# Reading a nanobody–glutaredoxin interface, swap by swap

Target, a glutaredoxin from Candidatus Fermentithermobacillaceae bacterium: MARIEITIMGSRKIKHRTGCCGSRTQEEVILGYIPSLYRRFGQRRISCRYLDIDDPGAQDYPEVVDAVRRKEISLPVALREGKVIFHGQGTLFKLPDYIQQELEAAGDAGLRTPPQSRREQGRGSE

Starting nanobody: QVQLQESGGGLVQAGGSLRLSCAASGRTRLLLSMGWFRQAPGKEREFVTAIDLVFGSTNYADSVKGRFTISRDNAKNTAYLQMNSLKPEDTAVYYCAGNIRNSSNLVNPPKYWGQGTQVTVSS

The target site centres on a strand, Lys83 to His87, flanked by a patch running from Glu63 to Ile73 and a helix bearing Tyr98 and Gln101. The binder's CDR1 loop meets the patch and strand, CDR2 the strand and helix, and CDR3 the strand and Glu72. Numbering is sequential along each chain, not by antibody convention.

Every structure and binding outcome here is a prediction from a modelled interface, not a measurement. Each candidate applies swaps to the incumbent, the best binder so far.

## Candidate 1

Is p.Leu30Ile/p.Phe55Tyr deleterious to binding?

Result: Yes, severely, by prediction. No reliable pose emerges. Binder Leu30 originally rests against target Val64, Ala67 and Val84, and binder Phe55 against target Phe86, Asp97 and Tyr98. Altered branching or the added hydroxyl could spoil either fit.

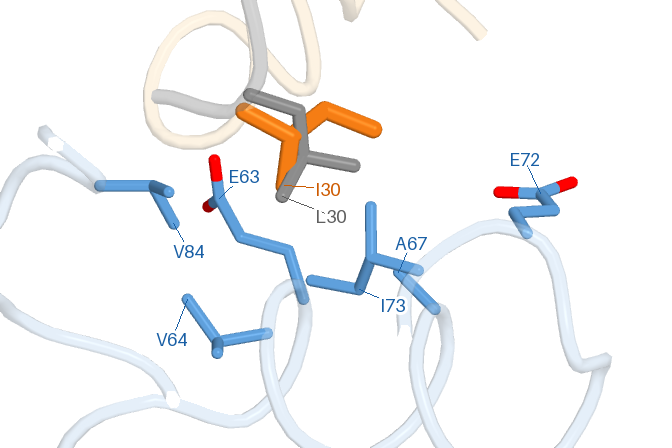
p.Leu30Ile near target Val64, Ala67 and Val84, with the old side chain gray, the new orange and target residues blue. These views use one predicted model apiece and draw its polar contacts as dashes; the discussion ignores those that don't recur across predictions.

## Candidate 2

Does p.Phe55Gln/p.Lys111Arg improve binding?

Result: No, predicted binding stays about the same. Binder Gln55 keeps target Phe86, releases Asp97 and Tyr98, and takes over binder Val54's backbone hydrogen bond to target Gln101. Either residue at 111 only grazes target Glu72. The ring at 55 seems dispensable.

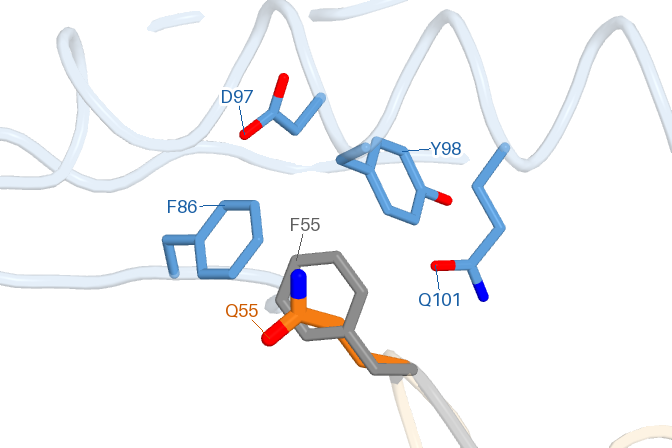
p.Phe55Gln near target Phe86, Tyr98 and Gln101.

## Candidate 3

How does p.Arg29Tyr/p.Leu30Phe/p.Phe55Leu fare against the incumbent?

Result: It is predicted to fare worse. Binder Phe30 reaches more target residues, and Leu55 retains target Phe86 and Tyr98. However, binder Tyr29 trades the salt bridge to target Glu63 for a hydrogen bond and loses backbone bonds to Gly82 and Val84, which extra packing may not repay.

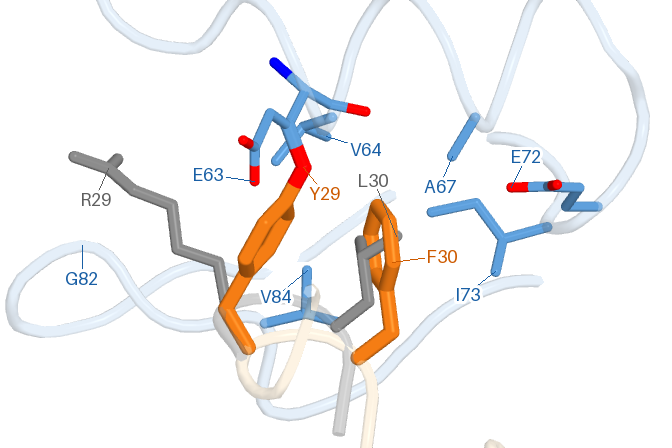
p.Arg29Tyr/p.Leu30Phe near target Glu63, Val64, Gly82 and Val84.

## Candidate 4

Is p.Arg101Glu/p.Asn102His predicted to be an improvement?

Result: Yes, and it becomes the incumbent. Binder His102 keeps asparagine's packing on target Phe86 and adds a hydrogen bond to the Ile85 backbone. Binder Glu101 brushes target His87, where arginine had no steady contact. The new bond plausibly helps, though neither swap is tested alone.

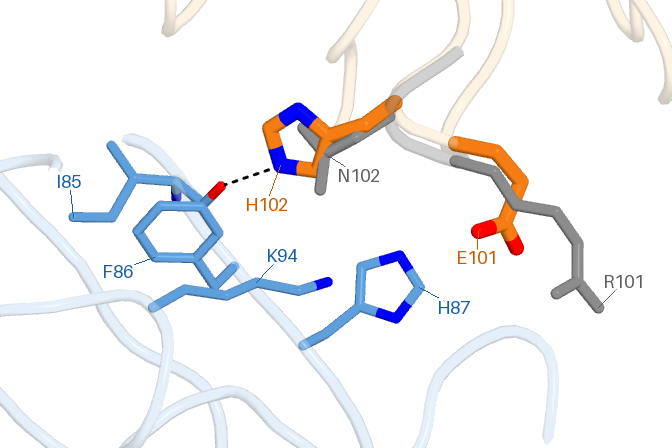
p.Arg101Glu/p.Asn102His near target Ile85, Phe86 and His87.

## Candidate 5

Does p.Arg27Leu/p.Arg29Tyr/p.Phe55Leu harm binding?

Result: Yes, it is predicted to be far worse, with no trustworthy pose. The incumbent's Arg27 and Arg29 form salt bridges with target Glu72 and Glu63, respectively. Removing both may cost too much, though the swap at 55 could contribute.

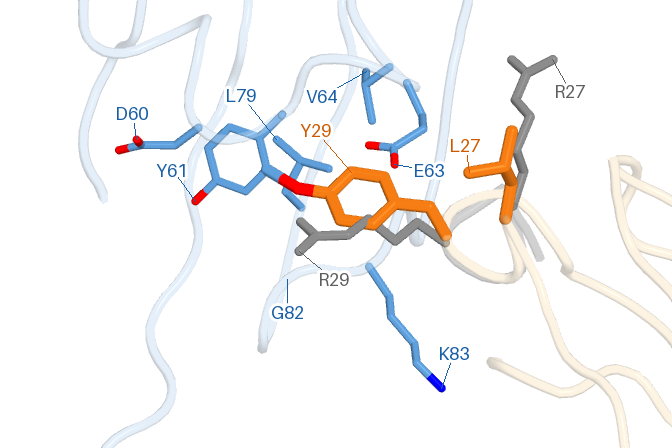
p.Arg27Leu/p.Arg29Tyr near target Glu63, Val64 and Gly82.

## Candidate 6

Does p.Leu32Trp/p.Phe55Gly make a better binder?

Result: No, predicted binding falls steeply, and the placement is uncertain. Tryptophan may crowd target Val84 and Ile85, where binder Leu32 sits, while glycine leaves no side chain to meet target Phe86.

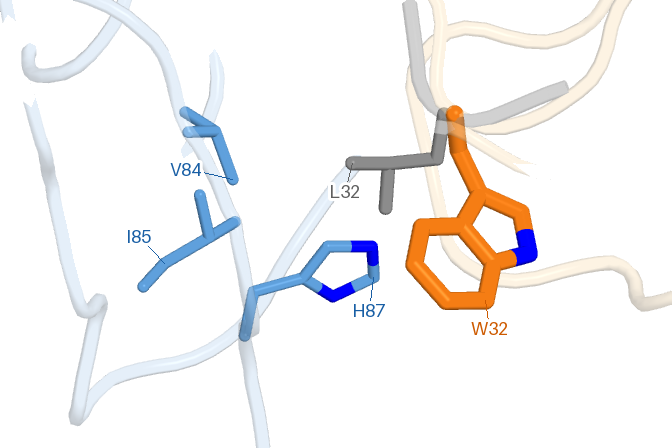
p.Leu32Trp, overlaid on the incumbent's pose, near target Val84 and Ile85.

## Candidate 7

How does p.Leu32Asn/p.Ile100Leu compare with the incumbent?

Result: It fares far worse in the model. Binder Asn32 replaces packing on target Val84 and Ile85 with hydrogen bonds to Lys83 and the Val84 backbone. Binder Leu100 keeps isoleucine's contacts and adds target Ile73. Lost hydrophobic cover at 32 is the likelier cause.

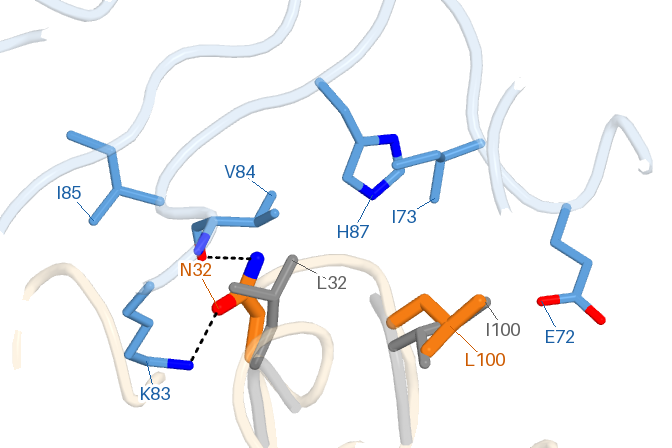
p.Leu32Asn/p.Ile100Leu near target Ile73, Lys83, Val84 and Ile85.

## Candidate 8

Would p.Arg27Trp/p.Leu32Tyr/p.Val54Trp be an improvement?

Result: No, it is a large predicted step backward, without a dependable pose. Binder Leu32 and Val54 both lean on target Ile85, where two bulky rings may not fit. Binder Arg27's salt bridge is also sacrificed.

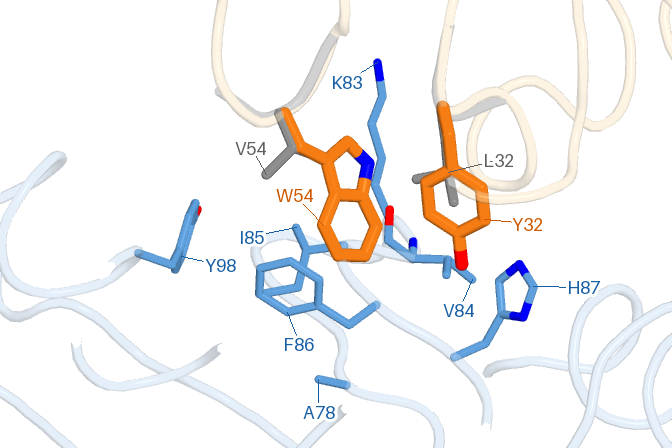
p.Leu32Tyr/p.Val54Trp, overlaid on the incumbent's pose, near target Val84, Ile85 and Tyr98.

## Candidate 9

Is p.Arg29Tyr/p.Thr58Val deleterious?

Result: Yes, strongly so in the prediction. Binder Tyr29 hydrogen-bonds to target Glu63 and Val84 but loses the salt bridge and the Gly82 bond, while binder Leu30 slips off target Val64. Position 58 makes no steady contact either way, so suspicion falls on the tyrosine.

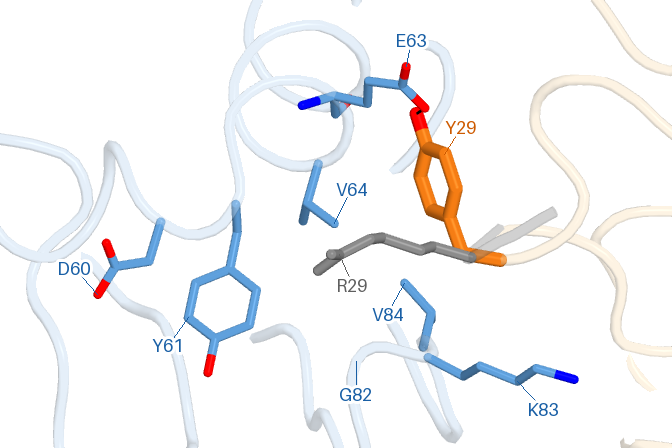
p.Arg29Tyr near target Glu63, Val64, Gly82 and Val84.

## Candidate 10

Does p.Arg27Ala/p.Ser57Glu raise binding?

Result: No, it is predicted to stay roughly level. Binder Ala27 still touches target Glu63 but gives up the hydrogen bond there and the Glu72 salt bridge. Position 57 stays clear of the target, and binder Phe55 gains contact with target Gln101. That salt bridge appears expendable.

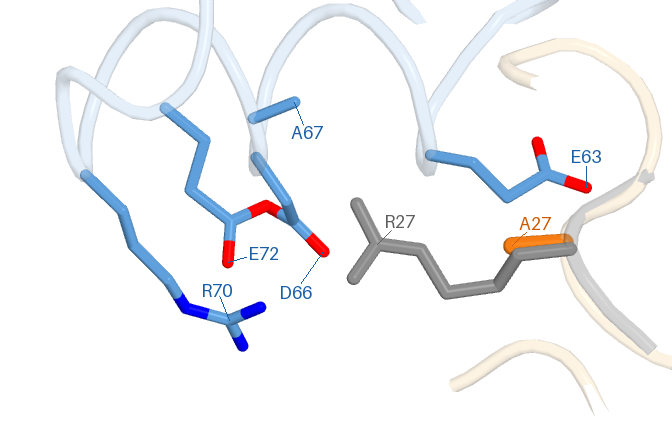
p.Arg27Ala near target Glu63, Asp66 and Glu72.

## Candidate 11

How does p.Leu30Val/p.Phe55Met/p.His102Tyr fare?

Result: Far worse by prediction, with no convincing pose. The shorter binder Val30 may not reach target Val64 and Ala67, and Tyr102 may forfeit histidine's bond to target Ile85. Methionine's role cannot be separated out.

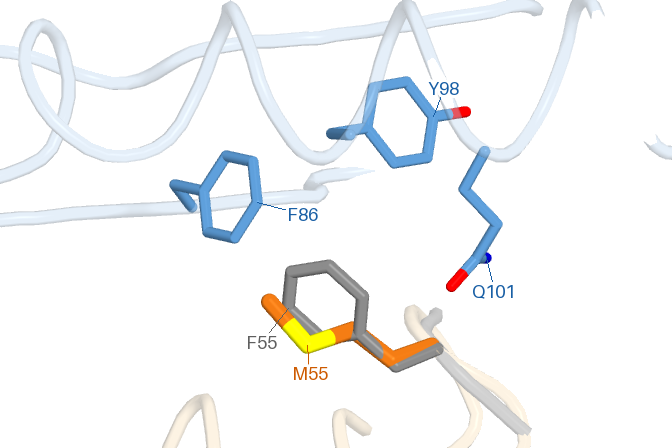
p.Phe55Met, overlaid on the incumbent's pose, near target Phe86, Tyr98 and Gln101.

## Candidate 12

Is p.Leu30Glu/p.Phe55Tyr/p.Ser57Gly expected to beat the incumbent?

Result: No, it falls far behind and finds no reliable pose. Binder Glu30 would bring a charge to hydrophobic target Val64 and Ala67, beside acidic Glu63. That seems unfavourable, though the other swaps may share responsibility.

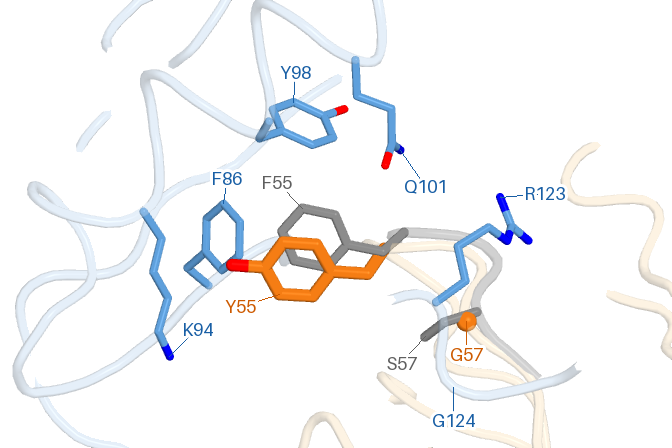
p.Phe55Tyr/p.Ser57Gly, overlaid on the incumbent's pose, near target Phe86, Lys94 and Tyr98.

## Candidate 13

Is p.Arg29Asn/p.Ile100Leu/p.Val107Arg deleterious?

Result: No, it is predicted to be advantageous and becomes the incumbent. Binder Asn29 exchanges the salt bridge to target Glu63 for a hydrogen bond and, unlike tyrosine, preserves both the Gly82 and Val84 bonds. Binder position 100 shifts from target Glu72 to Ile73, a more natural partner for leucine. Position 107 has no steady contact. No single swap can claim the gain.

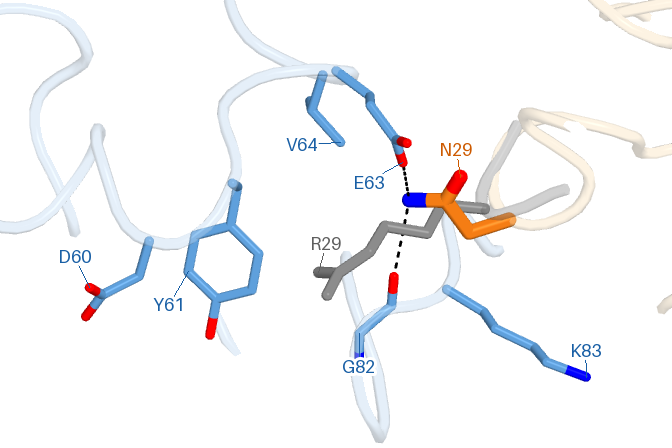
p.Arg29Asn near target Glu63, Gly82 and Lys83.

## Candidate 14

Does p.Arg27Phe/p.Leu32Pro/p.Lys111Arg strengthen binding?

Result: No, predicted binding drops sharply, leaving no credible pose. Binder Arg27 and Lys111 contact target Glu72, but both positions have tolerated change. Proline at 32 is more suspect, as it could distort the backbone facing target Val84 and Ile85.

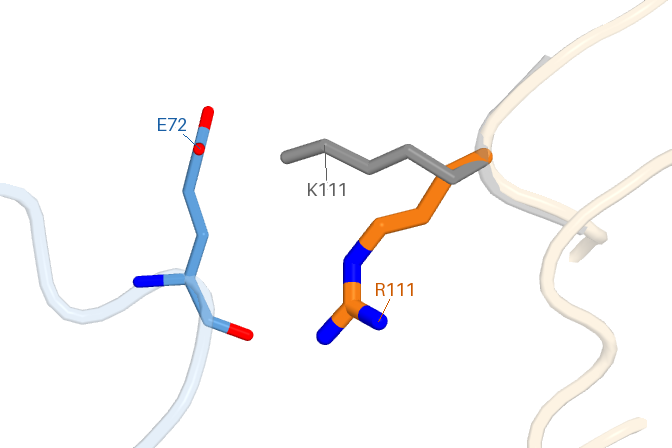
p.Lys111Arg, overlaid on the incumbent's pose, near target Glu72.

## Candidate 15

How does p.Leu32Tyr/p.Phe55Leu/p.Glu101Gln compare?

Result: It is predicted to fare far worse and cannot be placed reliably. Binder Phe55's contacts with target Phe86, Tyr98 and Gln101 are at stake, whereas Glu101 only skims target His87. Replacing binder Leu32 is the feature shared with several earlier setbacks.

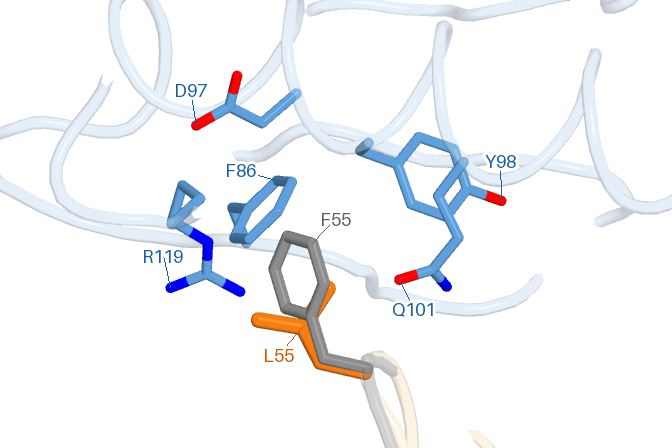
p.Phe55Leu, overlaid on the incumbent's pose, near target Phe86, Tyr98 and Gln101.

## Candidate 16

Is p.Phe55Leu/p.Asn99Ser predicted to be an improvement?

Result: Yes, and it is carried forward. Binder Leu55 keeps target Phe86, sheds packing on Tyr98 and Gln101, and takes over the backbone bond to Gln101 from binder Val54. Position 99 has no steady contact before or after. The contacts do not explain the gain.

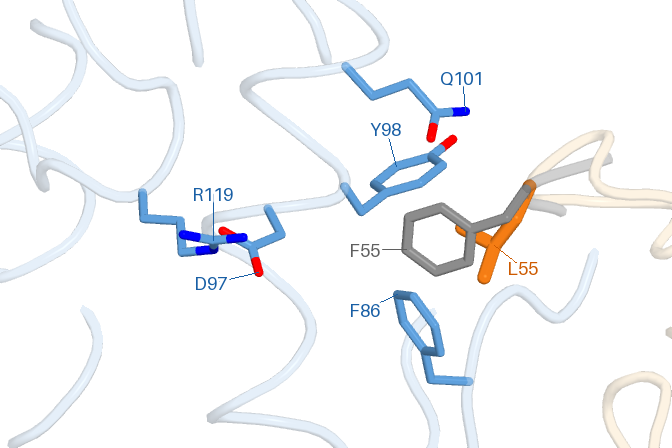
p.Phe55Leu near target Phe86, Tyr98 and Gln101.

## Candidate 17

Does p.Leu32Val/p.Glu101Val harm binding?

Result: Yes, the model finds it deleterious. Binder Val32 keeps target Val84 but loses Ile85, and binder Leu30 loses target Val84. Position 101 still just brushes target His87. Valine seems too short to replace leucine at 32.

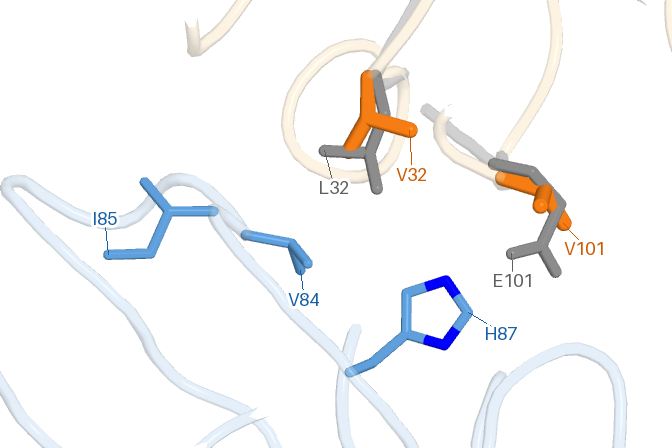
p.Leu32Val/p.Glu101Val near target Val84, Ile85 and His87.

## Candidate 18

Does p.Leu100Pro/p.His102Phe improve binding?

Result: No, predicted binding is far worse, with no dependable pose. Proline could disrupt binder position 100's backbone bond to target His87, and phenylalanine lacks the ring nitrogens that let histidine bond to target Ile85.

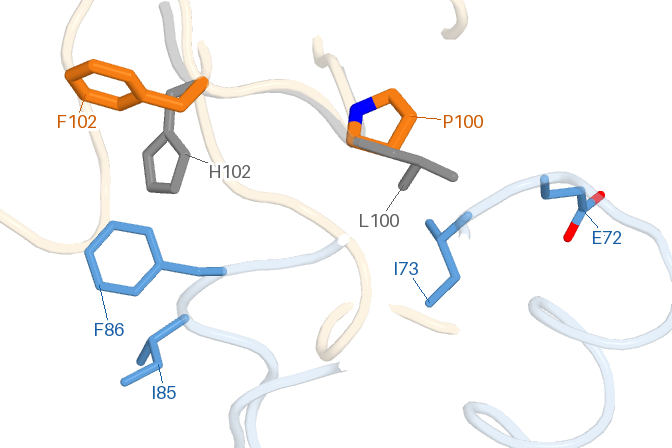
p.Leu100Pro/p.His102Phe, overlaid on the incumbent's pose, near target Ile73, Ile85 and Phe86.

## The resulting design

Candidate 16 is best overall, with a confidently modelled interface and far better predicted binding than the start. It carries p.Arg29Asn/p.Phe55Leu/p.Asn99Ser/p.Ile100Leu/p.Arg101Glu/p.Asn102His/p.Val107Arg.

Final sequence: QVQLQESGGGLVQAGGSLRLSCAASGRTNLLLSMGWFRQAPGKEREFVTAIDLVLGSTNYADSVKGRFTISRDNAKNTAYLQMNSLKPEDTAVYYCAGSLEHSSNLRNPPKYWGQGTQVTVSS

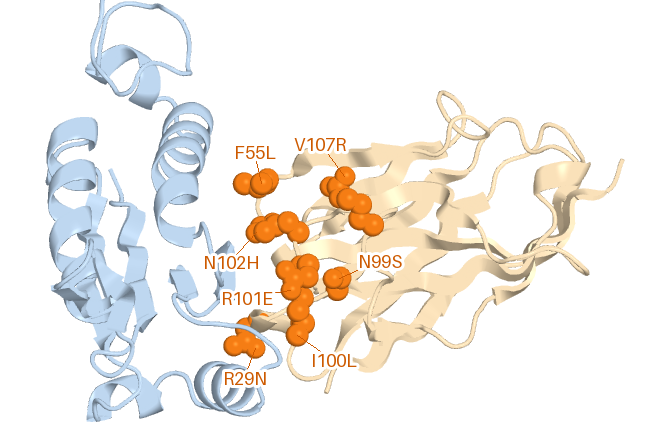
The final complex, with the target pale blue, the binder pale orange and side chains that differ from the start as orange spheres.

## What this target wants

The predictions favor hydrogen bonds along the target's strand. Binder Asn29 engages the backbone of target Gly82 and Val84, His102 bonds to the Ile85 backbone, and Leu100's backbone bonds to His87. Preserving these appears more valuable than keeping any one salt bridge.

They also favor medium-sized aliphatic side chains: binder Leu30 on target Val64 and Val84, Leu32 on Val84 and Ile85, Val54 on Ile85 and Tyr98, Leu55 on Phe86, and Leu100 on Ile73. Binder positions 27 and 55 allow some variety.

Every candidate that replaces binder Leu30, Leu32 or His102, or puts tyrosine at 29, is predicted to lose ground. Because swaps come in groups, these are patterns rather than isolated effects, but they argue against bulky rings, polar groups or proline at the two CDR1 leucines, and against shortening them.